The target is a DUF6957 domain-containing protein from Gammaproteobacteria, possibly represented here by one domain. The binder is a nanobody (VHH), numbered sequentially along its chain rather than by an antibody scheme. All structures and binding effects described here are computed and await experimental confirmation.

Target sequence: MTDDEALKFMRNKRLNVEFCLVRDWIWIDLNVTPAQLAELEKTRRQPVIIFSHRVIYDSMRRWDVGDLVRTSLLHEFRDGFLFQTLNTDYVLLGEGMRKRVALETVGRIFF

Starting design: QVQLQESGGGLVQPGGSLRLSCIASGRISSSYDMGWFRQVPGKERTFVSGIDGFEGDTYYVNSVKGRFTISRDRAKNTVYLQMNSLKPEDTAVYYCAAGKGGGLGSYWGQGTQVTVSS

A model of the two together, with the target as the first chain:
Amino acid sequence: MTDDEALKFMRNKRLNVEFCLVRDWIWIDLNVTPAQLAELEKTRRQPVIIFSHRVIYDSMRRWDVGDLVRTSLLHEFRDGFLFQTLNTDYVLLGEGMRKRVALETVGRIFF
Amino acid sequence: QVQLQESGGGLVQPGGSLRLSCIASGRISSSYDMGWFRQVPGKERTFVSGIDGFEGDTYYVNSVKGRFTISRDRAKNTVYLQMNSLKPEDTAVYYCAAGKGGGLGSYWGQGTQVTVSS
Repeated sequence: MTDDEALKFMRNKRLNVEFCLVRDWIWIDLNVTPAQLAELEKTRRQPVIIFSHRVIYDSMRRWDVGDLVRTSLLHEFRDGFLFQTLNTDYVLLGEGMRKRVALETVGRIFF
Repeated sequence: QVQLQESGGGLVQPGGSLRLSCIASGRISSSYDMGWFRQVPGKERTFVSGIDGFEGDTYYVNSVKGRFTISRDRAKNTVYLQMNSLKPEDTAVYYCAAGKGGGLGSYWGQGTQVTVSS
């Protein structure tokens, strides 16, 4: 899916949801304890975030093109490319990577 | 110019409680991620807890989970760290940090000392 095709797809959705297109994304699984996982499930969250250096478009203009993006926690992953947080749909374009990160390392990602 | 100002550190006995505050200047909008790090002399600064700027997701290292609670008052542009059941190993300088989307070193406070000793 090209950038323009993705933009048209997201603009034609009938949901009034904010969205962000990213390329070269990293799917990060967070190492959590069973107790932490249970807490996340109570708030409909999963221990996964996306990290990307390549923002194509952001409907809320929170990030400029080329900014470093770190998403909030995953709510639902749909259709093999739609990474939905509670407030934003992230469209994962092209190929990416997958990594697993300890919670102690999360500070390096956020700050 | 100081962009983040911590307060609330001090001396407390084991099992006691402290509440740290960090007031951010208006240059640091409410959409920034905020968090707490700590440093013991001679060691690197380590992550303690963070709160996501957009959705308010909270993160804790295992050693503080269940004892520390991070929270945020967006109207006051202030983040708090409630520290309960304090242990001697929690003794450190605590630093407030703010960053936008994985931006390490964007803004840091000057630190506040927490000492847990009998």

In the starting model, the binder's Asp33 (CDR1) and Asp52 (CDR2) form salt bridges with target Arg70. CDR2 continues across the target's loops, placing Phe54 against Arg62 and Trp63, Glu55 against Ser72 and the Thr85 to Asn87 segment, and Asp57 in a salt bridge with Arg45. The binder's Tyr59 and framework residues Phe37 and Phe47 cover a largely nonpolar patch comprising target Leu73, the helical residues Val106, Gly107 and Phe110, and the terminal Phe111. CDR3 adds hydrogen bonds to the target backbone. Each variant is compared with the parent sequence, meaning the best design up to that point.

## Variant 1: D33E+Y59F

Once D33E+Y59F is made, the predicted interaction with the target is undermined. In the parent sequence, Asp33 pairs with target Arg70 and touches Phe111, while Tyr59 lies against target Leu73, Val106 and Phe110. The replacements lengthen the acid and remove the ring's hydroxyl. The variant has no reliable pose, and either change could be responsible.

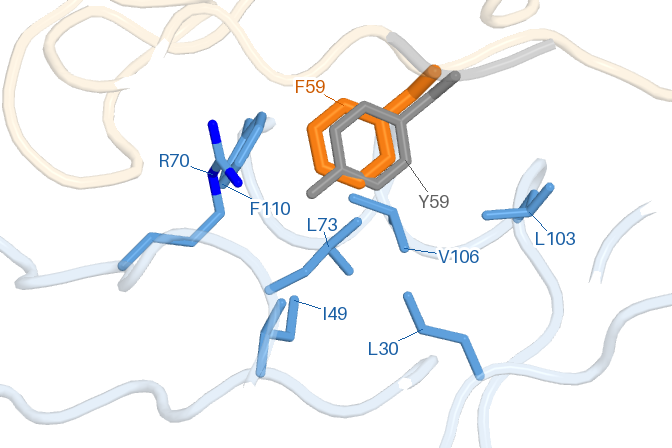
Y59F near target Leu73, Val106 and Phe110, with the old side chain gray, the new one orange and target residues blue. Throughout, dashed lines are the polar contacts of just the one model drawn; the text follows the consensus of the predictions, so the two can differ.

## Variant 2: E55R+Y59I

With E55R+Y59I, the binder may well bind far less avidly, according to the prediction. Glu55 hydrogen-bonds to target Thr85 and the backbone of Leu86 and Asn87. Arginine cannot accept such bonds and brings positive charge near target Arg45, while isoleucine removes the aromatic ring at binder position 59. Both are plausible liabilities, but the complex is too uncertain to show new contacts.

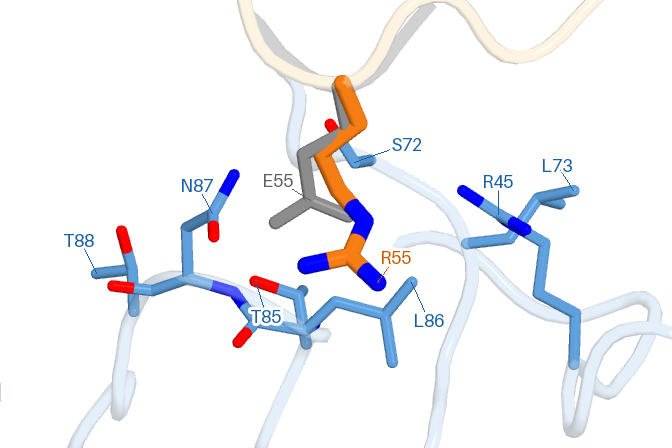
E55R, laid onto the parent's pose, near target Arg45, Ser72, Thr85, Leu86 and Asn87.

## Variant 3: D33L+F54Y

D33L+F54Y is assessed as a large loss for predicted binding. Leucine cannot reproduce the salt bridge from Asp33 to target Arg70, and tyrosine adds a hydroxyl to the ring that rests on target Arg62 and Trp63. The lost charge is a reasonable suspect, although the replacements are not separated and no dependable pose emerges.

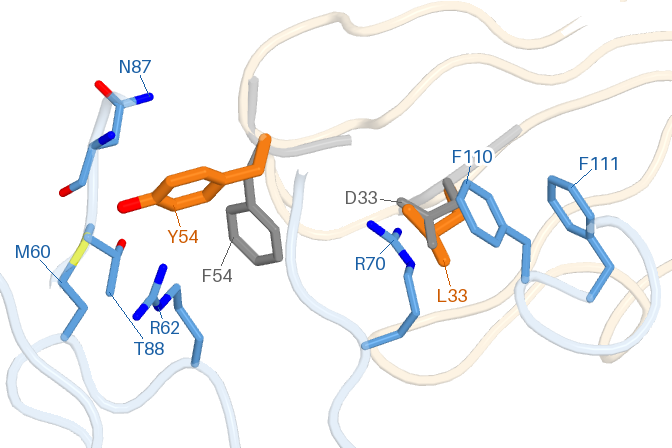
D33L+F54Y, laid onto the parent's pose, near target Arg62, Arg70, Phe110 and Phe111.

## Variant 4: K100R+G101T

Once K100R+G101T is introduced, the modelled interaction is severely weakened. In the parent's CDR3, Lys100 hydrogen-bonds to the backbone of target Arg62, and Gly101 only grazes target Trp63, Leu68 and Arg70. Both replacements add bulk, which may crowd the loop or alter its shape. The variant cannot be placed with confidence, so this remains an inference.

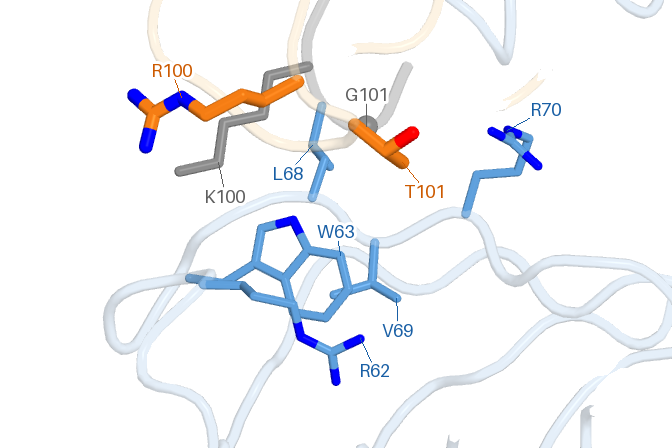
K100R+G101T near target Arg62, Trp63, Leu68 and Arg70.

## Variant 5: E55D

With E55D, the binder is predicted to bind more avidly. The shorter acid gives up target Thr85 and the bond to the Asn87 backbone, but retains the bond to the Leu86 backbone and hydrogen-bonds to the Asn87 side chain. Its own backbone now bonds to target Arg45. Elsewhere, binder Asp33 gains contact with target Phe110, and Tyr59 with target Leu30. Aspartate may let CDR2 settle closer while still supplying hydrogen-bond acceptors. E55D is carried forward.

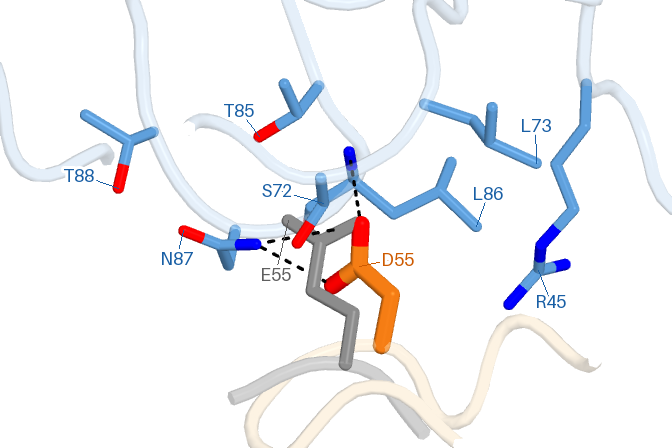
E55D near target Arg45, Ser72, Thr85, Leu86 and Asn87.

## Variant 6: Y59L

The calculations mark Y59L as a major loss for binding. Tyr59 in the parent sequence spans target Leu30, Leu73, Val106 and Phe110, whereas the leucine variant finds no convincing pose. Because this replacement is made alone, it suggests that hydrophobicity is insufficient here and that the patch favors tyrosine's reach, flat ring or hydroxyl.

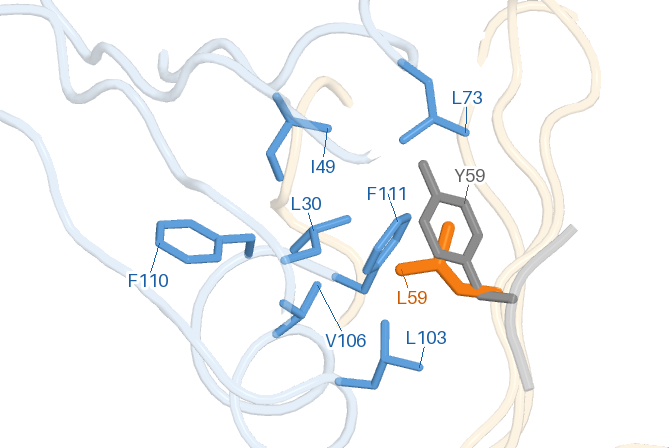
Y59L near target Leu30, Leu73, Val106 and Phe110.

## Variant 7: D55T

Once D55T is made, the computed interaction is greatly undermined. Asp55 hydrogen-bonds to target Leu86 and Asn87 and lies against Ser72. Threonine is similar in size but neutral and branched near the backbone, so it probably cannot replace the carboxylate or support the same turn. No reliable pose is available to distinguish these explanations.

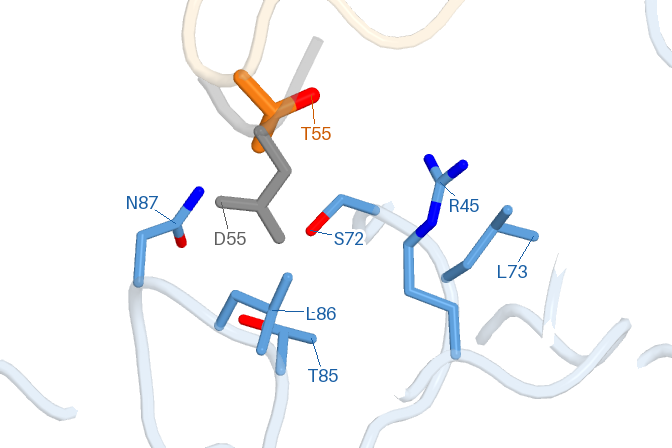
D55T near target Arg45, Ser72, Leu86 and Asn87.

## Variant 8: F54I+G101S

With F54I+G101S, the binder is expected to hold the target more tightly. Phe54 in this parent touches target Arg62 and Asn87, while Ile54 rests on Arg62 and Trp63. Gly101 shares a backbone hydrogen bond with target Phe110, whereas Ser101 lies against Arg70 and bonds to its backbone.

The binder's Tyr59 also gains target Leu103, and framework Asn62 gains a hydrogen bond to target Glu104. Binder Asp33, Phe37 and Phe47 lose contact with target Phe110, Gly107 and Val106, respectively. A compact hydrophobe and a small hydroxyl may together permit a better seating, but neither can be credited alone. Both are carried forward.

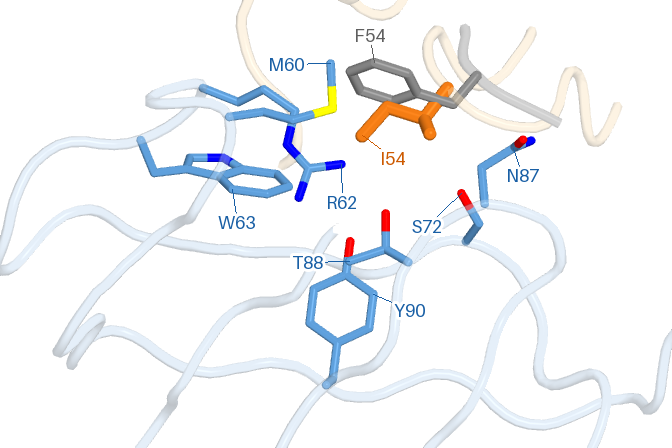
F54I near target Arg62, Trp63 and Asn87.

## Variant 9: S101R

S101R amounts to a large loss for predicted binding. The parent's small serine fits against target Arg70 and hydrogen-bonds to its backbone. Arginine puts a long, positive side chain beside that already positive residue. Crowding or repulsion could explain the result, though the variant's placement is too uncertain to confirm either.

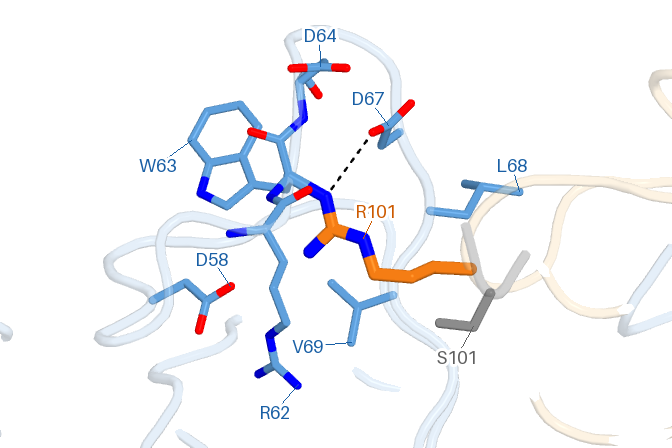
S101R near target Arg62, Trp63, Asp64, Leu68 and Val69.

## Variant 10: S31W+G103T

Once S31W+G103T is in place, the predicted interaction is strengthened. In CDR1, Ser31 only brushes target Arg62, while Trp31 packs against it, as suits a broad aromatic ring beside arginine. In CDR3, Gly103 has no persistent contact, while Thr103 meets target Leu68 and forms a backbone hydrogen bond with Phe111.

Binder Lys100 trades a salt bridge with target Asp64 for a bond to the Arg62 backbone, and Ser101 loses its bond to the Arg70 backbone. The backbone of binder Asn62 gains a bond to target Glu104. The benefit plausibly comes from engaging underused positions, although their shares are unknown. Both replacements join the parent sequence.

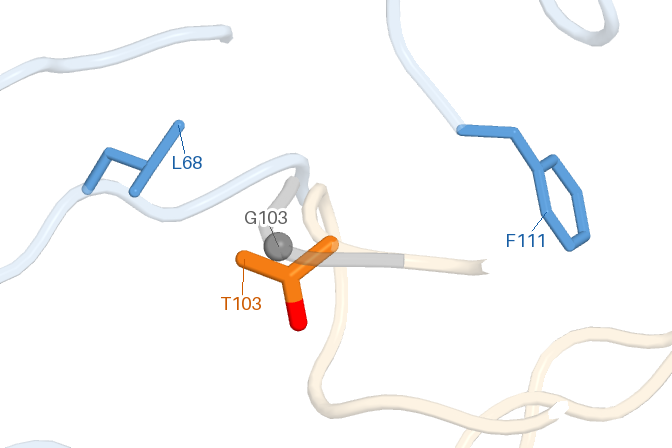
G103T near target Leu68 and Phe111.

## Variant 11: G102E

With G102E, binding is predicted to be much less avid. Gly102 makes only glancing contact with target Leu68, Arg70, Phe110 and Phe111. Glutamate might seem a partner for Arg70, yet the variant has no trustworthy pose. The loop may need glycine's flexibility, or the space may be too tight and nonpolar for an acid.

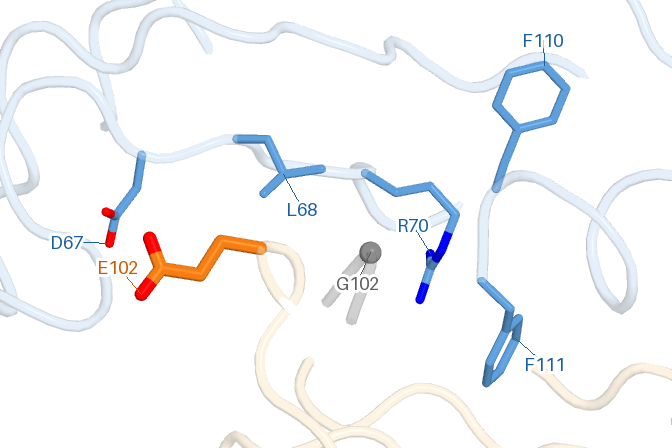
G102E, laid onto the parent's pose, near target Leu68, Arg70, Phe110 and Phe111.

## Variant 12: D55Y+S101P

In the modelling, D55Y+S101P is a severe loss for binding. Tyrosine substitutes a large ring for the carboxylate that bonds to target Leu86 and Asn87, and proline constrains CDR3 where serine touches target Arg70. The outcome is consistent with a preference for an acid at binder position 55, but the pose is unresolved and proline may also contribute.

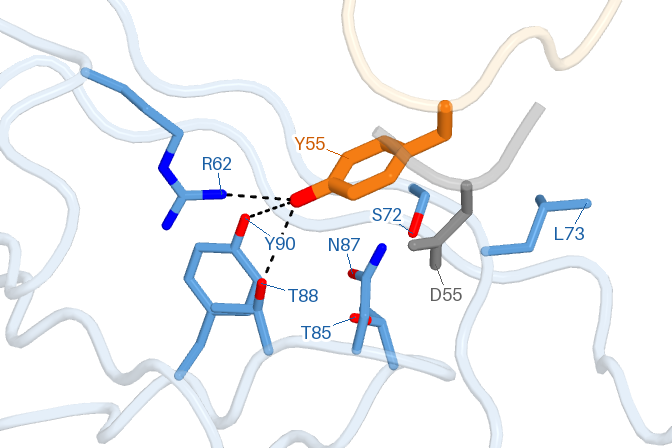
D55Y near target Ser72, Leu73, Thr85 and Asn87.

## Variant 13: D52Y

Once D52Y is made, the predicted interaction is sharply weakened. Asp52 forms a salt bridge with target Arg70 and a hydrogen bond with Ser72. Tyrosine removes the charge and needs far more room, and no credible pose remains. This single replacement suggests that the site favors a compact acid.

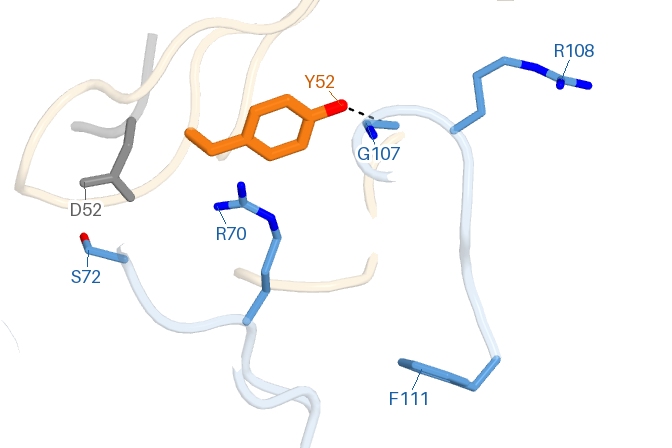
D52Y near target Arg70, Ser72 and Phe111.

## Variant 14: D33A+D52E

With D33A+D52E, the binder is expected to bind far less avidly. Ala33 touches target Phe110 and Phe111 but loses the salt bridge to Arg70, while Glu52 retains the interactions with Arg70 and Ser72. Binder Phe37 gains target Phe111, and Asp55 gains contacts with Ser72 and Asn87. However, binder Tyr59, Lys100 and Thr103 lose their contacts with target Phe111, Arg62 and Leu68, respectively. A longer acid at position 52 apparently cannot stand in for the aspartate pair, although the cost of each replacement is unknown.

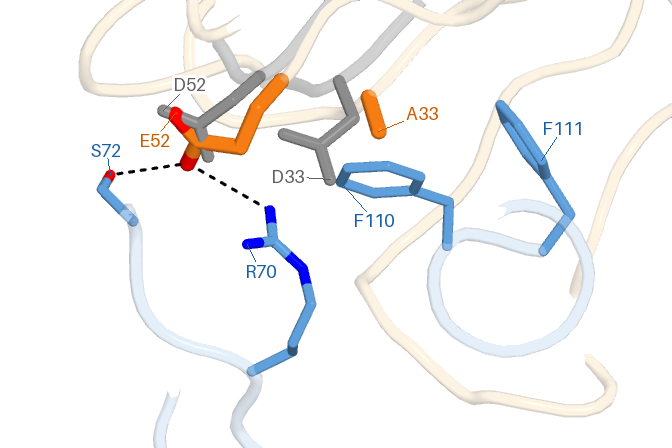
D33A+D52E near target Arg70, Ser72, Phe110 and Phe111.

## Variant 15: D55E

The reversion D55E registers as a loss for predicted binding. Glutamate again reaches target Thr85 but gives up the hydrogen bonds to Arg45 and the Asn87 side chain, and binder Asp57 no longer packs against Arg45. New contacts from binder Ile54 to target Asn87 and from Ser101 to the Arg70 backbone evidently do not compensate. Aspartate is thus favored in both backgrounds tested, perhaps because it holds CDR2 nearer Arg45.

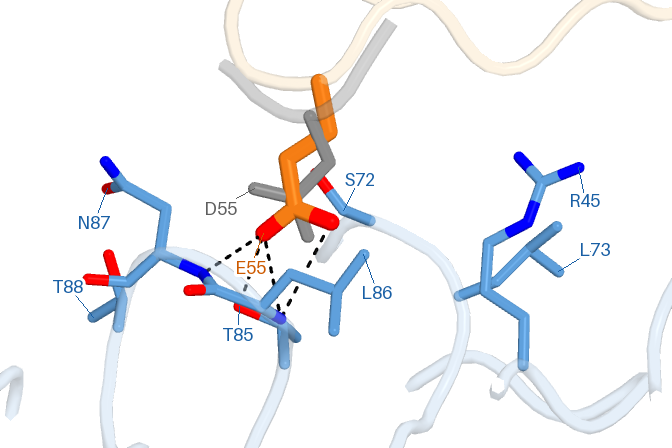
D55E near target Arg45, Ser72, Thr85, Leu86 and Asn87.

## Variant 16: Y59M+S101F

Once Y59M+S101F is introduced, the computed interaction is heavily undermined. Flexible methionine replaces the ring that now covers target Leu103, Val106 and Phe111, and bulky phenylalanine replaces the serine beside target Arg70. Both resemble earlier unfavorable replacements at these positions. The variant has no settled pose, and their effects cannot be separated.

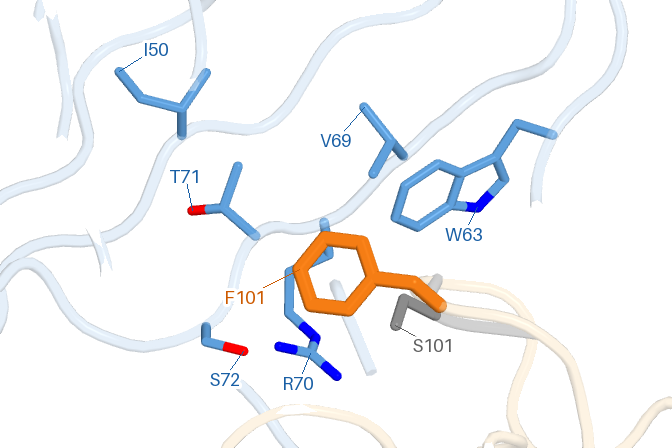
S101F, laid onto the parent's pose, near target Trp63, Val69, Arg70 and Ser72.

## Variant 17: D52N+S101G

With D52N+S101G, the prediction is for much weaker binding. Asparagine keeps the size of Asp52 but cannot form its salt bridge with target Arg70, and glycine removes the serine side chain resting on the same residue. The complex is not modelled reliably. Earlier designs dock with Gly101, which casts suspicion on the lost charge without isolating it.

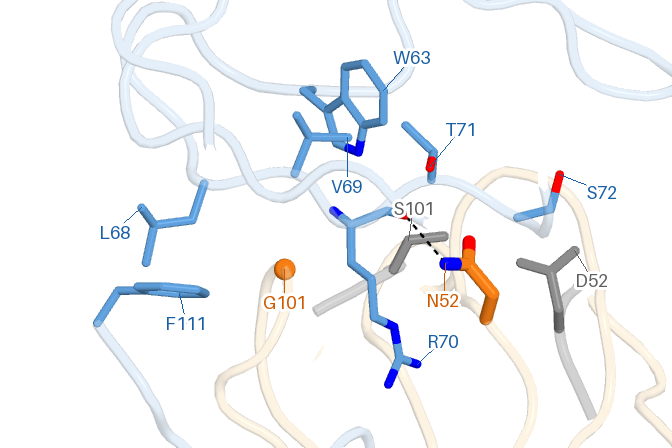
D52N+S101G near target Trp63, Arg70, Ser72 and Phe111.

## Resulting design

The best design is variant 10, which carries S31W+F54I+E55D+G101S+G103T relative to the start. Its predicted binding is far better than that of the starting design, and its interface is modelled with confidence.

Final sequence: QVQLQESGGGLVQPGGSLRLSCIASGRISSWYDMGWFRQVPGKERTFVSGIDGIDGDTYYVNSVKGRFTISRDRAKNTVYLQMNSLKPEDTAVYYCAAGKSGTLGSYWGQGTQVTVSS

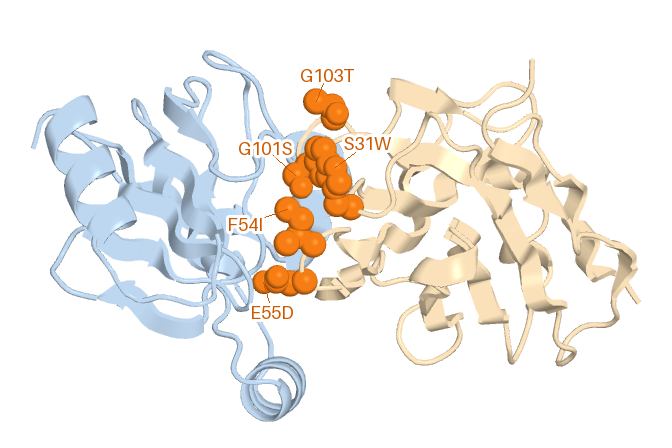
The whole final complex, with the target pale blue, the binder pale orange and side chains that differ from the start as orange spheres.

The predictions favor a binder that presents short acids to this target's basic and polar loops. Asp33 and Asp52 pair with target Arg70, and Asp55 bonds to target Leu86 and Asn87, with aspartate preferred over glutamate at position 55. Asp57 pairs with target Arg45, although it is never varied. The nonpolar patch around target Leu103, Val106 and Phe111 favors tyrosine at binder position 59.

Around this core, the favored combination places Trp31 and Ile54 against target Arg62, a small serine at position 101 against Arg70, and Thr103 against Leu68. These residues arrive in pairs, so their individual value is uncertain. Binder Asn62, Lys100 and Leu104 add hydrogen bonds to target Glu104, Arg62 and Phe111, respectively. The predictions argue against neutralizing or enlarging the aspartates at positions 33, 52 and 55, replacing Tyr59 with an aliphatic residue, or putting large or charged side chains at CDR3 positions 101 and 102.